# Redesigning a minibinder for a bacterial CoA-binding domain

The binder covers a target surface made of helices, loops and a short piece of strand, where nonpolar side chains lie among polar and charged ones. The target is a bacterial CoA-binding domain-containing protein, and the 69-residue binder meets it mainly through its first and third helices.

Target sequence: MSQERVVIIGASDNPERYSHRALLLLRKHGHEVVPVHPKLAEIEGVPVVTDAGLVTGPVDTVTMYVGAAISSGLQEKIIAMKPKRVIFNPGAENAILEDALQKAGIACEEACTLVLLNTGQF

Starting binder: QNYFERFMEIIEEAIKKGSEKEIEKLIEGLERLRKEYRNKKSSRKERQFLKYFLRALKRALKKIEKKKN

Predicted starting complex, target first:
Amino acid sequence: MSQERVVIIGASDNPERYSHRALLLLRKHGHEVVPVHPKLAEIEGVPVVTDAGLVTGPVDTVTMYVGAAISSGLQEKIIAMKPKRVIFNPGAENAILEDALQKAGIACEEACTLVLLNTGQF
Amino acid sequence: QNYFERFMEIIEEAIKKGSEKEIEKLIEGLERLRKEYRNKKSSRKERQFLKYFLRALKRALKKIEKKKN
């Protein structure tokens, strides 16, 4: 399993949220996690980046946990990260953004990140 | 207990075991549930979860079938 650097858009400190569980499971699998949230300082000891435009360094995967209303404003910031792929989790699908990312040469996948991790398909 | 969480555990366990029979049974059950959800008993998010669960199960089944050759 190759280690990835994974950005979580819509990270949460609420254990009931799938993005929170995804942060924990990604780290358990040995991935580096960059959680993004506008108001949180840290999640489970991991520093939070307050804006997607402030993410620096190489990004392998962006996993989306925000809805289209929010993600429609993130197109240029995501393209600037130059991720190898973007995963849109259930409820986070955004067809217009997906089309724009694909035209920018970024692979897009609609999937549940937790399922991919737990089934060896991540 | 959250029914989606338990369902996720069952699917993940069947795939990890590589149990072709259990995976096929889960696919059949989820396809029936997906039909019920089209009758407006479910949210869009719930339907997307089912779609992605089925995708993972079918991917795993295809991998198992290829190993038999």
């Amino acid at each position: 399993m190759s280690q990835e650097r994974v950005v979580i858009i819509g990270a949460s400190d609420n254990p009931e949220r799938y993005s929170h569980r995804a942060l924990l499971l990604l780290r358990k699998h040995g991935h580096e996690v960059v959680p993004v949230h506008p108001k949180l300082a840290e999640i489970e000891g991991v520093p939070v980046v307050t804006d997607a435009g402030l993410v620096t360094g190489p990004v392998d995967t962006v996993t989306m946990y925000v809805g289209a209303a929010i993600s429609s404003g993130l197109q240029e910031k995501i393209i600037a990260m130059k991720p190898k792929r973007v995963i849109f989790n259930p409820g986070a699908e955004n067809a217009i953004l997906e089309d724009a990312l694909q035209k920018a040469g970024i692979a897009c996948e609609e999937a549940c990140t937790l399922v991919l991790l737990n089934t060896g398909q991540f | 207990q959250n029914y989606f969480e338990r369902f996720m555990e069952i699917i993940e366990e069947a795939i990890k075991k590589g149990s072709e029979k259990e995976i096929e049974k889960l696919i059949e059950g989820l396809e029936r549930l997906r039909k019920e959800y089209r009758n407006k008993k479910s949210s869009r998010k719930e339907r997307q979860f089912l779609k992605y669960f089925l995708r993972a199960l079918k991917r795993a089944l295809k991998k198992i079938e290829k190993k038999k050759n």

All structures and binding effects here are predictions, not measurements, and may be mistaken. Every replacement is in the binder, and each design is built on and compared with the running best, initially the starting binder.

## M8V and R55K

What do M8V in helix 1 and R55K in helix 3 do? The design scores far below the start. M8 rests against the target's L114 and V115, whereas the shorter valine meets N118 instead. Lysine keeps the charge at 55 but loses arginine's hydrogen bond to the backbone of the target's E110, and the binder's E12 stops bonding to N118. Lost reach at either site could be responsible.

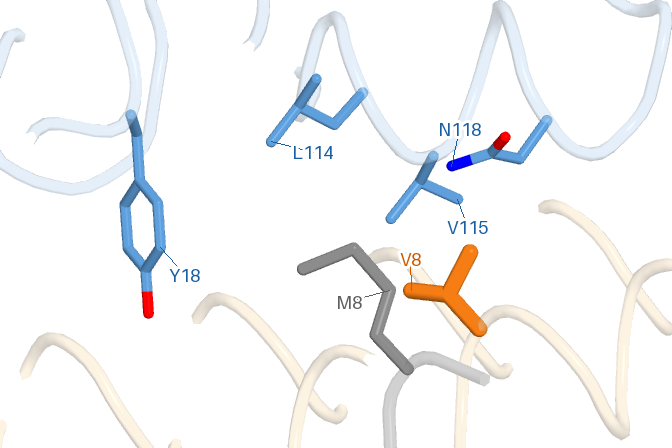
M8V beside target residues Y18, L114, V115 and N118, with the old side chain gray, the new one orange and the target blue. In every panel, a dashed line is a polar contact in that particular model; the description keeps to bonds found in a majority of the models.

## F4Y and R44K

How do F4Y in helix 1 and R44K in helix 3 fare? Predicted binding is reduced. Either ring at 4 only grazes the target's Y18, and lysine loses R44's faint contact with the target's E93. The binder's E12 again gives up its bond to N118, but such small shifts do not clearly explain the result.

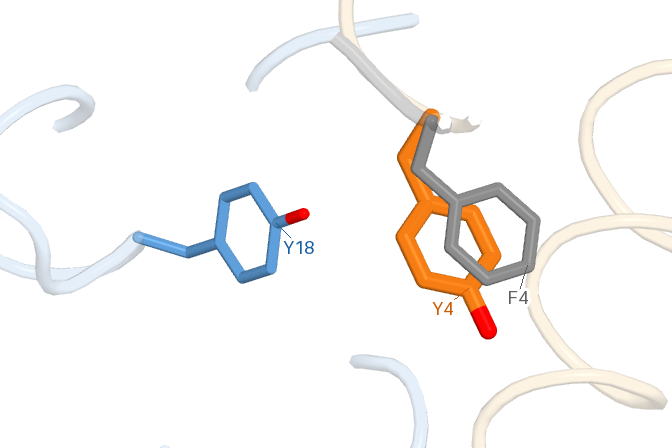
F4Y near the target's Y18.

## F53L and A56I

What follows from F53L and A56I, both in helix 3? The modelled interface deteriorates sharply, and the binder can no longer be placed reliably. Beforehand, F53 lies against the target's V115 and the backbone of A56 bonds to Q121. A branched isoleucine might crowd that close approach, though the cause remains uncertain.

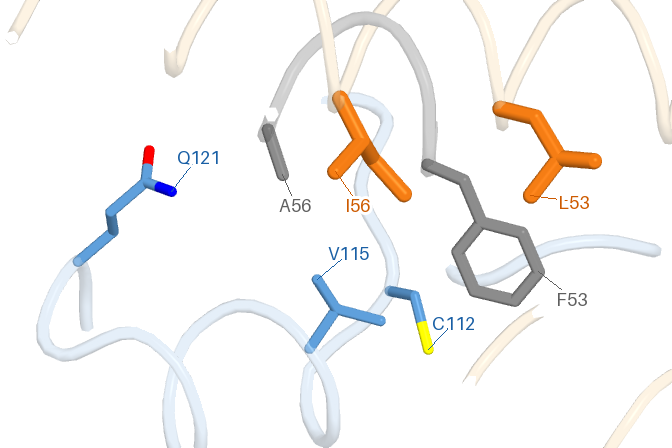
A56I and F53L with the target's C112, V115 and Q121.

## R55L and A60F

What happens with R55L and A60F in helix 3? This design is far inferior by the score. Leucine's side chain cannot donate a hydrogen bond, so the link to the target's E110 backbone disappears, and phenylalanine skims Q121 just as alanine does. In helix 1, F4 gains contact with the target's C112 and L114 while M8 trades L114 for N118, suggesting a shifted fit.

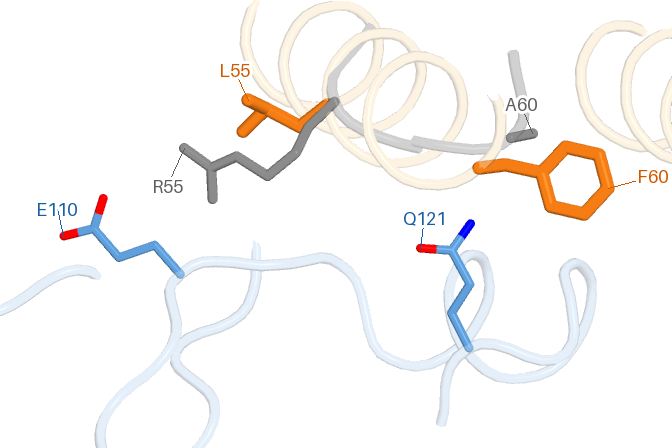
A60F and R55L with the target's E110 and Q121.

## I15E, Y52W and R59Q

How does the binder respond to I15E, Y52W and R59Q? They are predicted to be severely damaging, leaving no trustworthy bound arrangement. In the start, I15 touches the target's T119, R59 bonds to Q121, and Y52 covers P90, E110 and A111 while bonding to E93. Tryptophan is bulkier and lacks tyrosine's hydroxyl, and glutamate puts charge into a nonpolar contact. Any of the replacements could contribute.

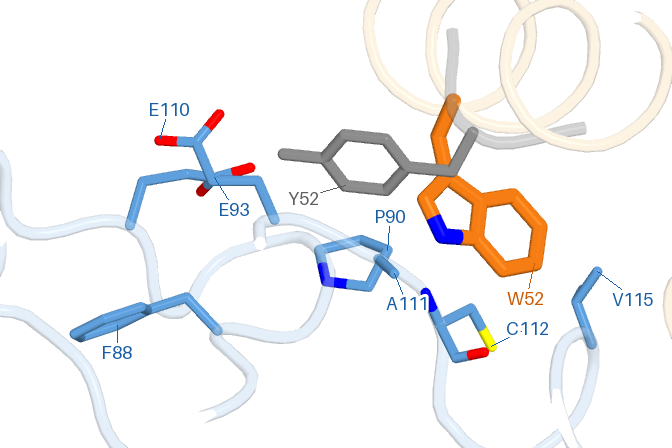
Y52W among the target's F88, P90, E93, E110, A111, C112 and V115.

## E12G and F53M

What comes of E12G in helix 1 and F53M in helix 3? The modelled interface improves, and this becomes the running best. Glycine gives up E12's hydrogen bond to the target's N118, while flexible methionine keeps the contact with V115. Elsewhere in the binder, N2 bonds to the target's Y18, M8 reaches N118 and Y52 reaches C112, although Q48 no longer leans on E93. Removing the glutamate may let helix 1 settle more comfortably, but its effect cannot be separated from that of F53M.

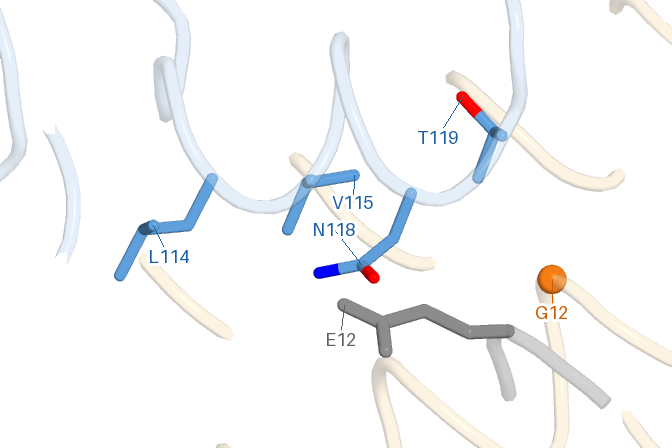
E12G facing the target's L114, V115, N118 and T119.

## E5V and M8L

Where do E5V and M8L leave helix 1? The design scores above the running best, and both replacements are carried forward. Valine loses the salt bridge to the target's R21 yet stays against that residue. Leucine keeps methionine's contacts with L114, V115 and N118. The binder's N2 and R59 lose their bonds to Y18 and Q121, so the gain plausibly comes from nonpolar fit. Leucine, longer than the valine tried at 8, still reaches the hydrophobic patch.

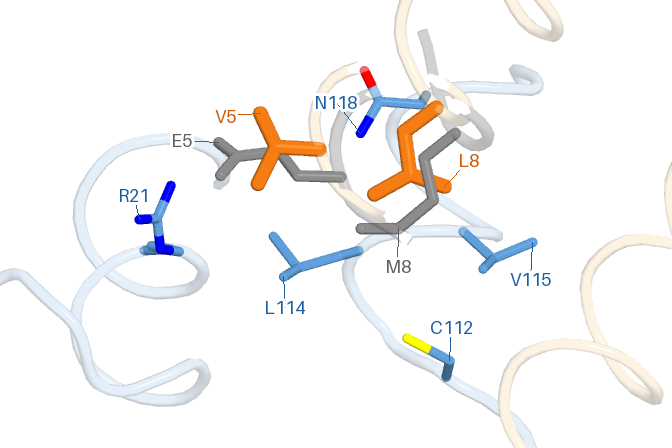
M8L and E5V with the target's R21, C112, L114, V115 and N118.

## I15V, S42E and F49L

What is the effect of I15V, S42E and F49L? They are predicted to be advantageous together, and all enter the running best. V15 retains the contact with the target's T119, while loop position 42 has no lasting contact before or after. In helix 3, leucine lets go of the target's Y18 but holds P90 and C112. The binder's R59 regains its bond to Q121 as A56 leaves T119. Smaller nonpolar side chains may seat the helices better.

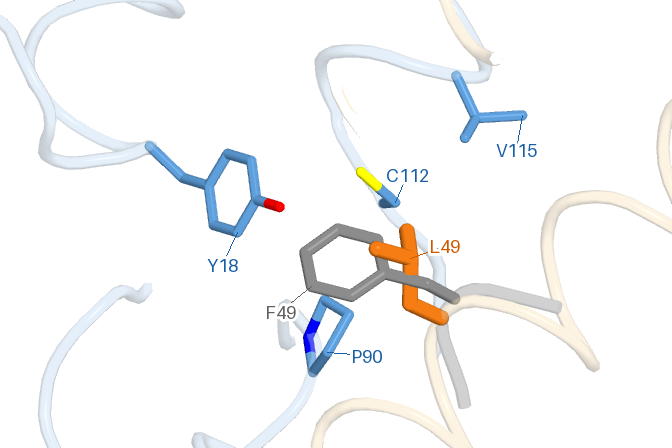
F49L with the target's Y18, P90, C112 and V115.

## F4M, A56R and R59K

How do F4M, A56R and R59K compare with the running best? The design is inferior by the score. Methionine at 4 remains marginal to the target's Y18. R56 adds a salt bridge to E109, contacts with V115 and L116, and further bonding to Q121, while K59 nearly loses Q121. Fitting a long, charged side chain into alanine's place may cost more than the added contacts return.

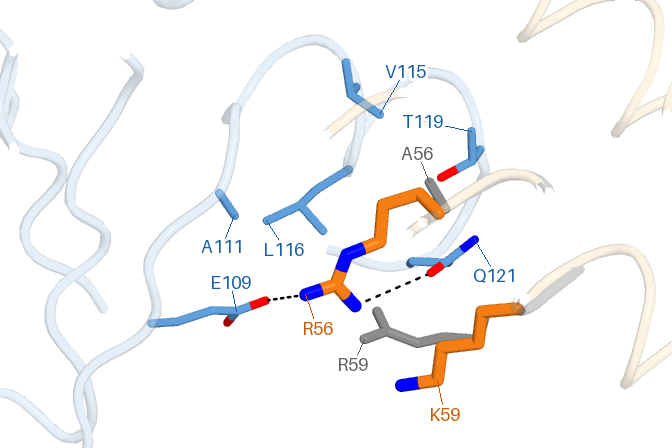
A56R and R59K with the target's E109, A111, V115, L116, T119 and Q121.

## Q1F, F4Y and R55H

What do Q1F, F4Y and R55H bring? Predicted binding is reduced. At the binder's tip, F1 finds the target's E16, which glutamine does not, while Y4 stays at the fringe of Y18. Histidine, apparently too short, loses the bond to the E110 backbone, and the binder's R59 loses its bond to Q121. Every replacement of R55 so far breaks the E110 link, though F4Y has also appeared in a lower-scoring design.

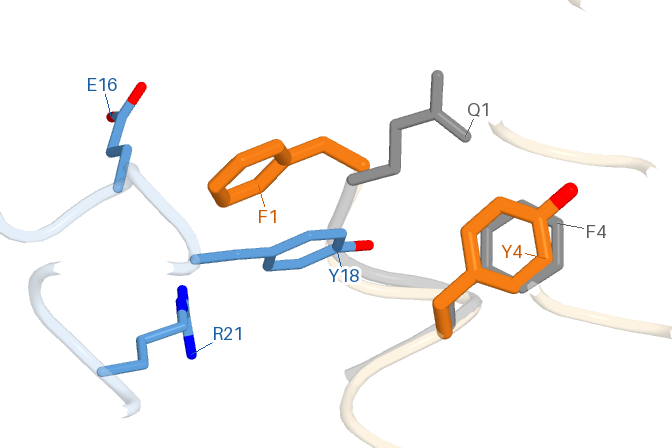
Q1F and F4Y near the target's E16, Y18 and R21.

## Q48K and A56G

What difference do Q48K and A56G make in helix 3? The score is about level, so the running best stays. Lysine remains against the target's P90 and swaps a hydrogen bond to E93 for salt bridges with E93 and E110. Glycine preserves the backbone bond to Q121, which needs no side chain. Losses may offset the charge pairing: the binder's L49 leaves P90, Y52 stops bonding to E93 and R59 stops bonding to Q121.

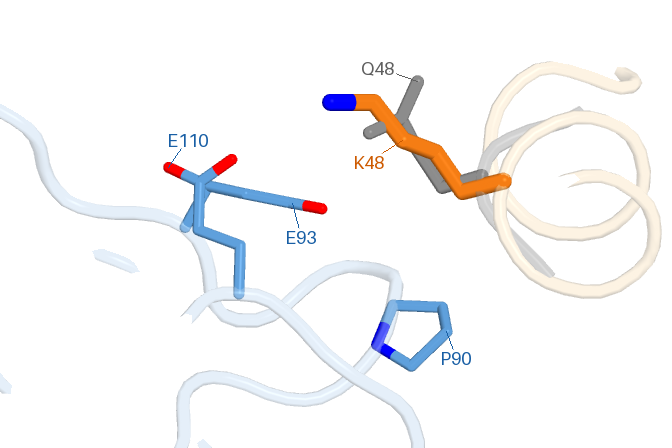
Q48K with the target's P90, E93 and E110.

## Q1D, K25G and R59K

How does the design with Q1D, K25G and R59K do? These replacements are predicted to be tolerated, and the running best is retained. Neither position 1 nor position 25, in helix 2, engages the target before or after. Lysine at 59 still lies along the target's Q121 without the hydrogen bond, suggesting that this bond is dispensable.

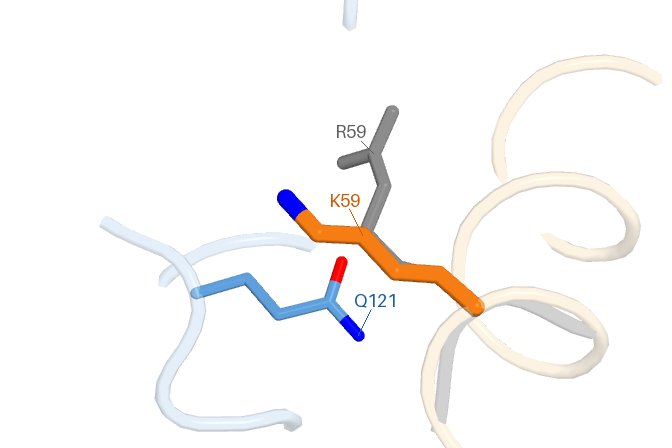
R59K beside the target's Q121.

## A56G and R59K

What happens when A56G and R59K are combined? Predicted binding is essentially unchanged, and neither is adopted. G56 keeps the backbone bond to the target's Q121 and K59 rests against it, while the binder's L8 gains contact with Y18 and a backbone bond to N118. With R59K tolerated twice, the earlier decline in its company more likely reflects A56R or F4M.

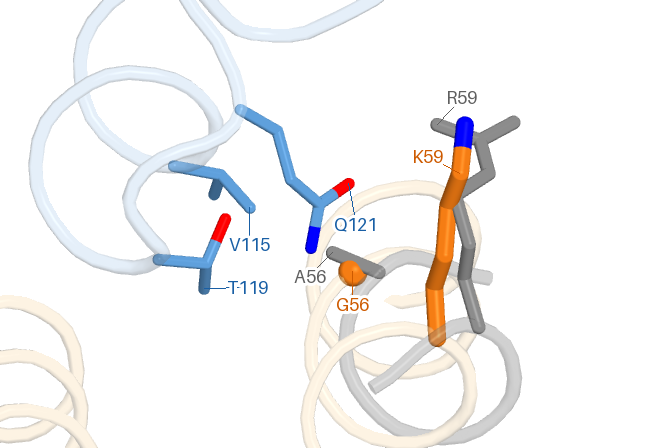
A56G and R59K with the target's V115, T119 and Q121.

## Q1W and I11H

What results from Q1W at the tip and I11H in helix 1? The design scores far below the running best. Tryptophan reaches the target's Y18, as does the binder's V5, while histidine loses isoleucine's light touch on T119. These contacts hardly explain so large a fall. A polar ring at 11 might disturb the binder's own packing, or W1 might pull the helix out of place.

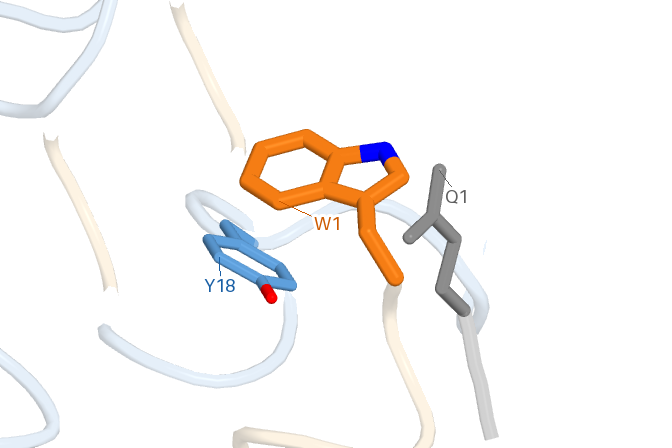
Q1W beside the target's Y18.

## V15I and A60L

How do V15I and A60L, on helices 1 and 3, turn out? The modelled interface deteriorates. The restored isoleucine meets the target's T119 as valine does, leucine at 60 only brushes T119 and Q121, and the binder's M53 settles against V115. Both replacements add bulk near T119, so crowding is possible, though the contacts show no clear cause.

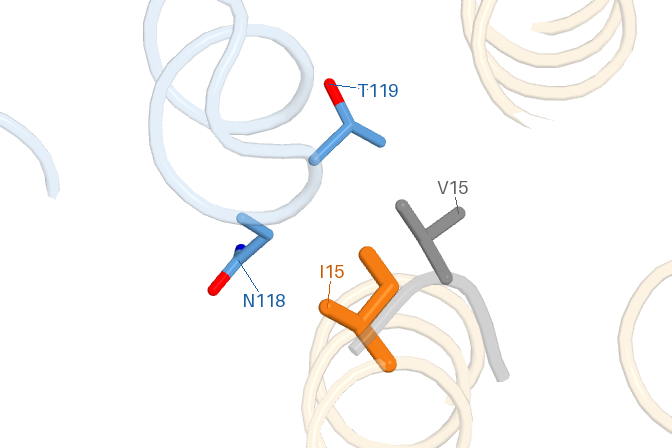
V15I with the target's N118 and T119.

## G12N, Q48Y and L49W

What is the outcome of G12N, Q48Y and L49W? Predicted binding is greatly reduced. Asparagine bonds to the target's N118, which glycine merely grazes. Y48 lies against P90 and E93 but loses glutamine's hydrogen bond, and W49 spreads beyond P90 and C112 to Y18 and V115. The binder's R59 also loses its bond to Q121. The larger side chains may prop the helices out of their preferred position despite touching more of the target.

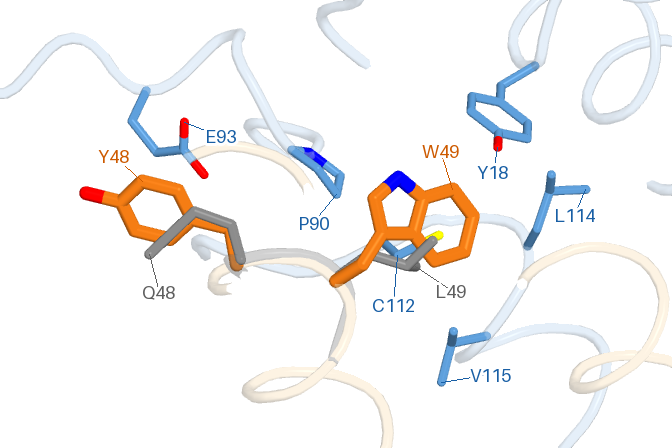
L49W and Q48Y with the target's Y18, P90, E93, C112, L114 and V115.

## Y52R and M53I

What do Y52R and M53I do in the middle of helix 3? They are predicted to be highly damaging. Arginine forms salt bridges with the target's E93 and E110 and bonds to the backbones of F88 and A111, but abandons P90, and the binder's Q48 loses its bond to E93. Isoleucine presses on V115, which M53 only skims in the running best. Charge pairing may be a poor substitute for a flat ring over proline, although branching at 53 could also matter.

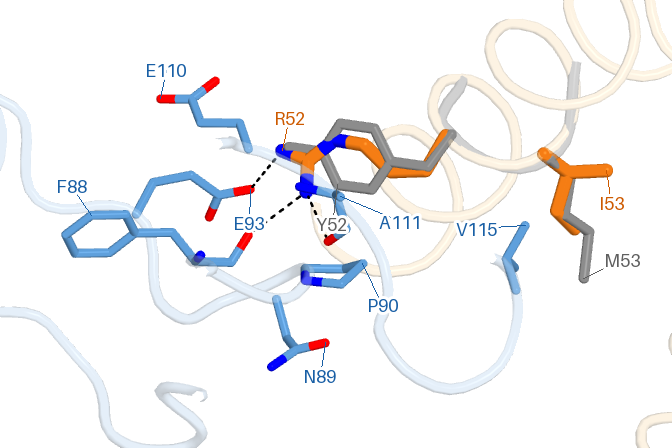
Y52R and M53I with the target's F88, N89, P90, E93, E110, A111 and V115.

## Q48R and M53W

How do Q48R and M53W fare in helix 3? The design scores below the running best. R48 keeps the target's P90 and forms a salt bridge with E93, while the binder's R44 loses its own bridge to that residue. Likewise, W53 reaches C112 and V115 while the binder's L49 loses C112. The new side chains seem to displace their neighbors from existing contacts.

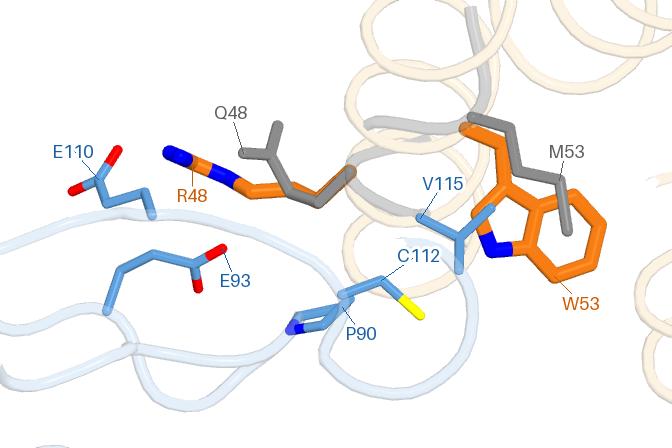
Q48R and M53W with the target's P90, E93, E110, C112 and V115.

## The best design

The best design overall carries E5V, M8L, E12G, I15V, S42E, F49L and F53M. It scores far above the start, and its interface is modelled with confidence.

Final binder: QNYFVRFLEIIGEAVKKGSEKEIEKLIEGLERLRKEYRNKKESRKERQLLKYMLRALKRALKKIEKKKN

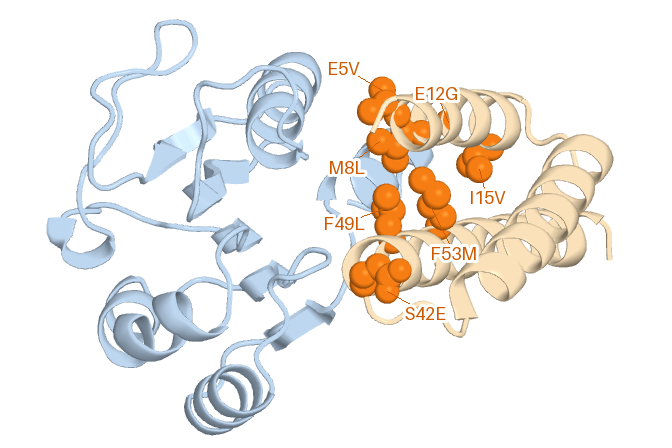
The whole final complex, with the target pale blue, the binder pale orange and the side chains that differ from the start as orange spheres.

## What this target wants from a binder

On helix 1, the predictions favor modest nonpolar side chains: V5 against the target's R21, L8 against L114 and V115, and V15 against T119, with glycine at 12 near N118.

On helix 3, they favor L49 against the target's P90 and C112, and Y52 spanning P90, E110, A111 and C112 while bonding to E93. The binder's R44 and Q48 also engage E93, with lysine tolerated at 48, and K45 rests against G91. Arginine is the only residue tried at 55 that bonds to the E110 backbone. Around the target's Q121, alanine or glycine suits binder position 56, and arginine or lysine suits 59. Flexible methionine is the favored choice at 53.

The predictions argue against shortening position 8 to valine, replacing Y52 or R55, and adding bulk at 49, 56 or 60. Because the replacements come in groups, these preferences are inferences. Across the designs, extra salt bridges and hydrogen bonds do not reliably improve predicted binding, and compact side chains that preserve their neighbors' contacts tend to do best.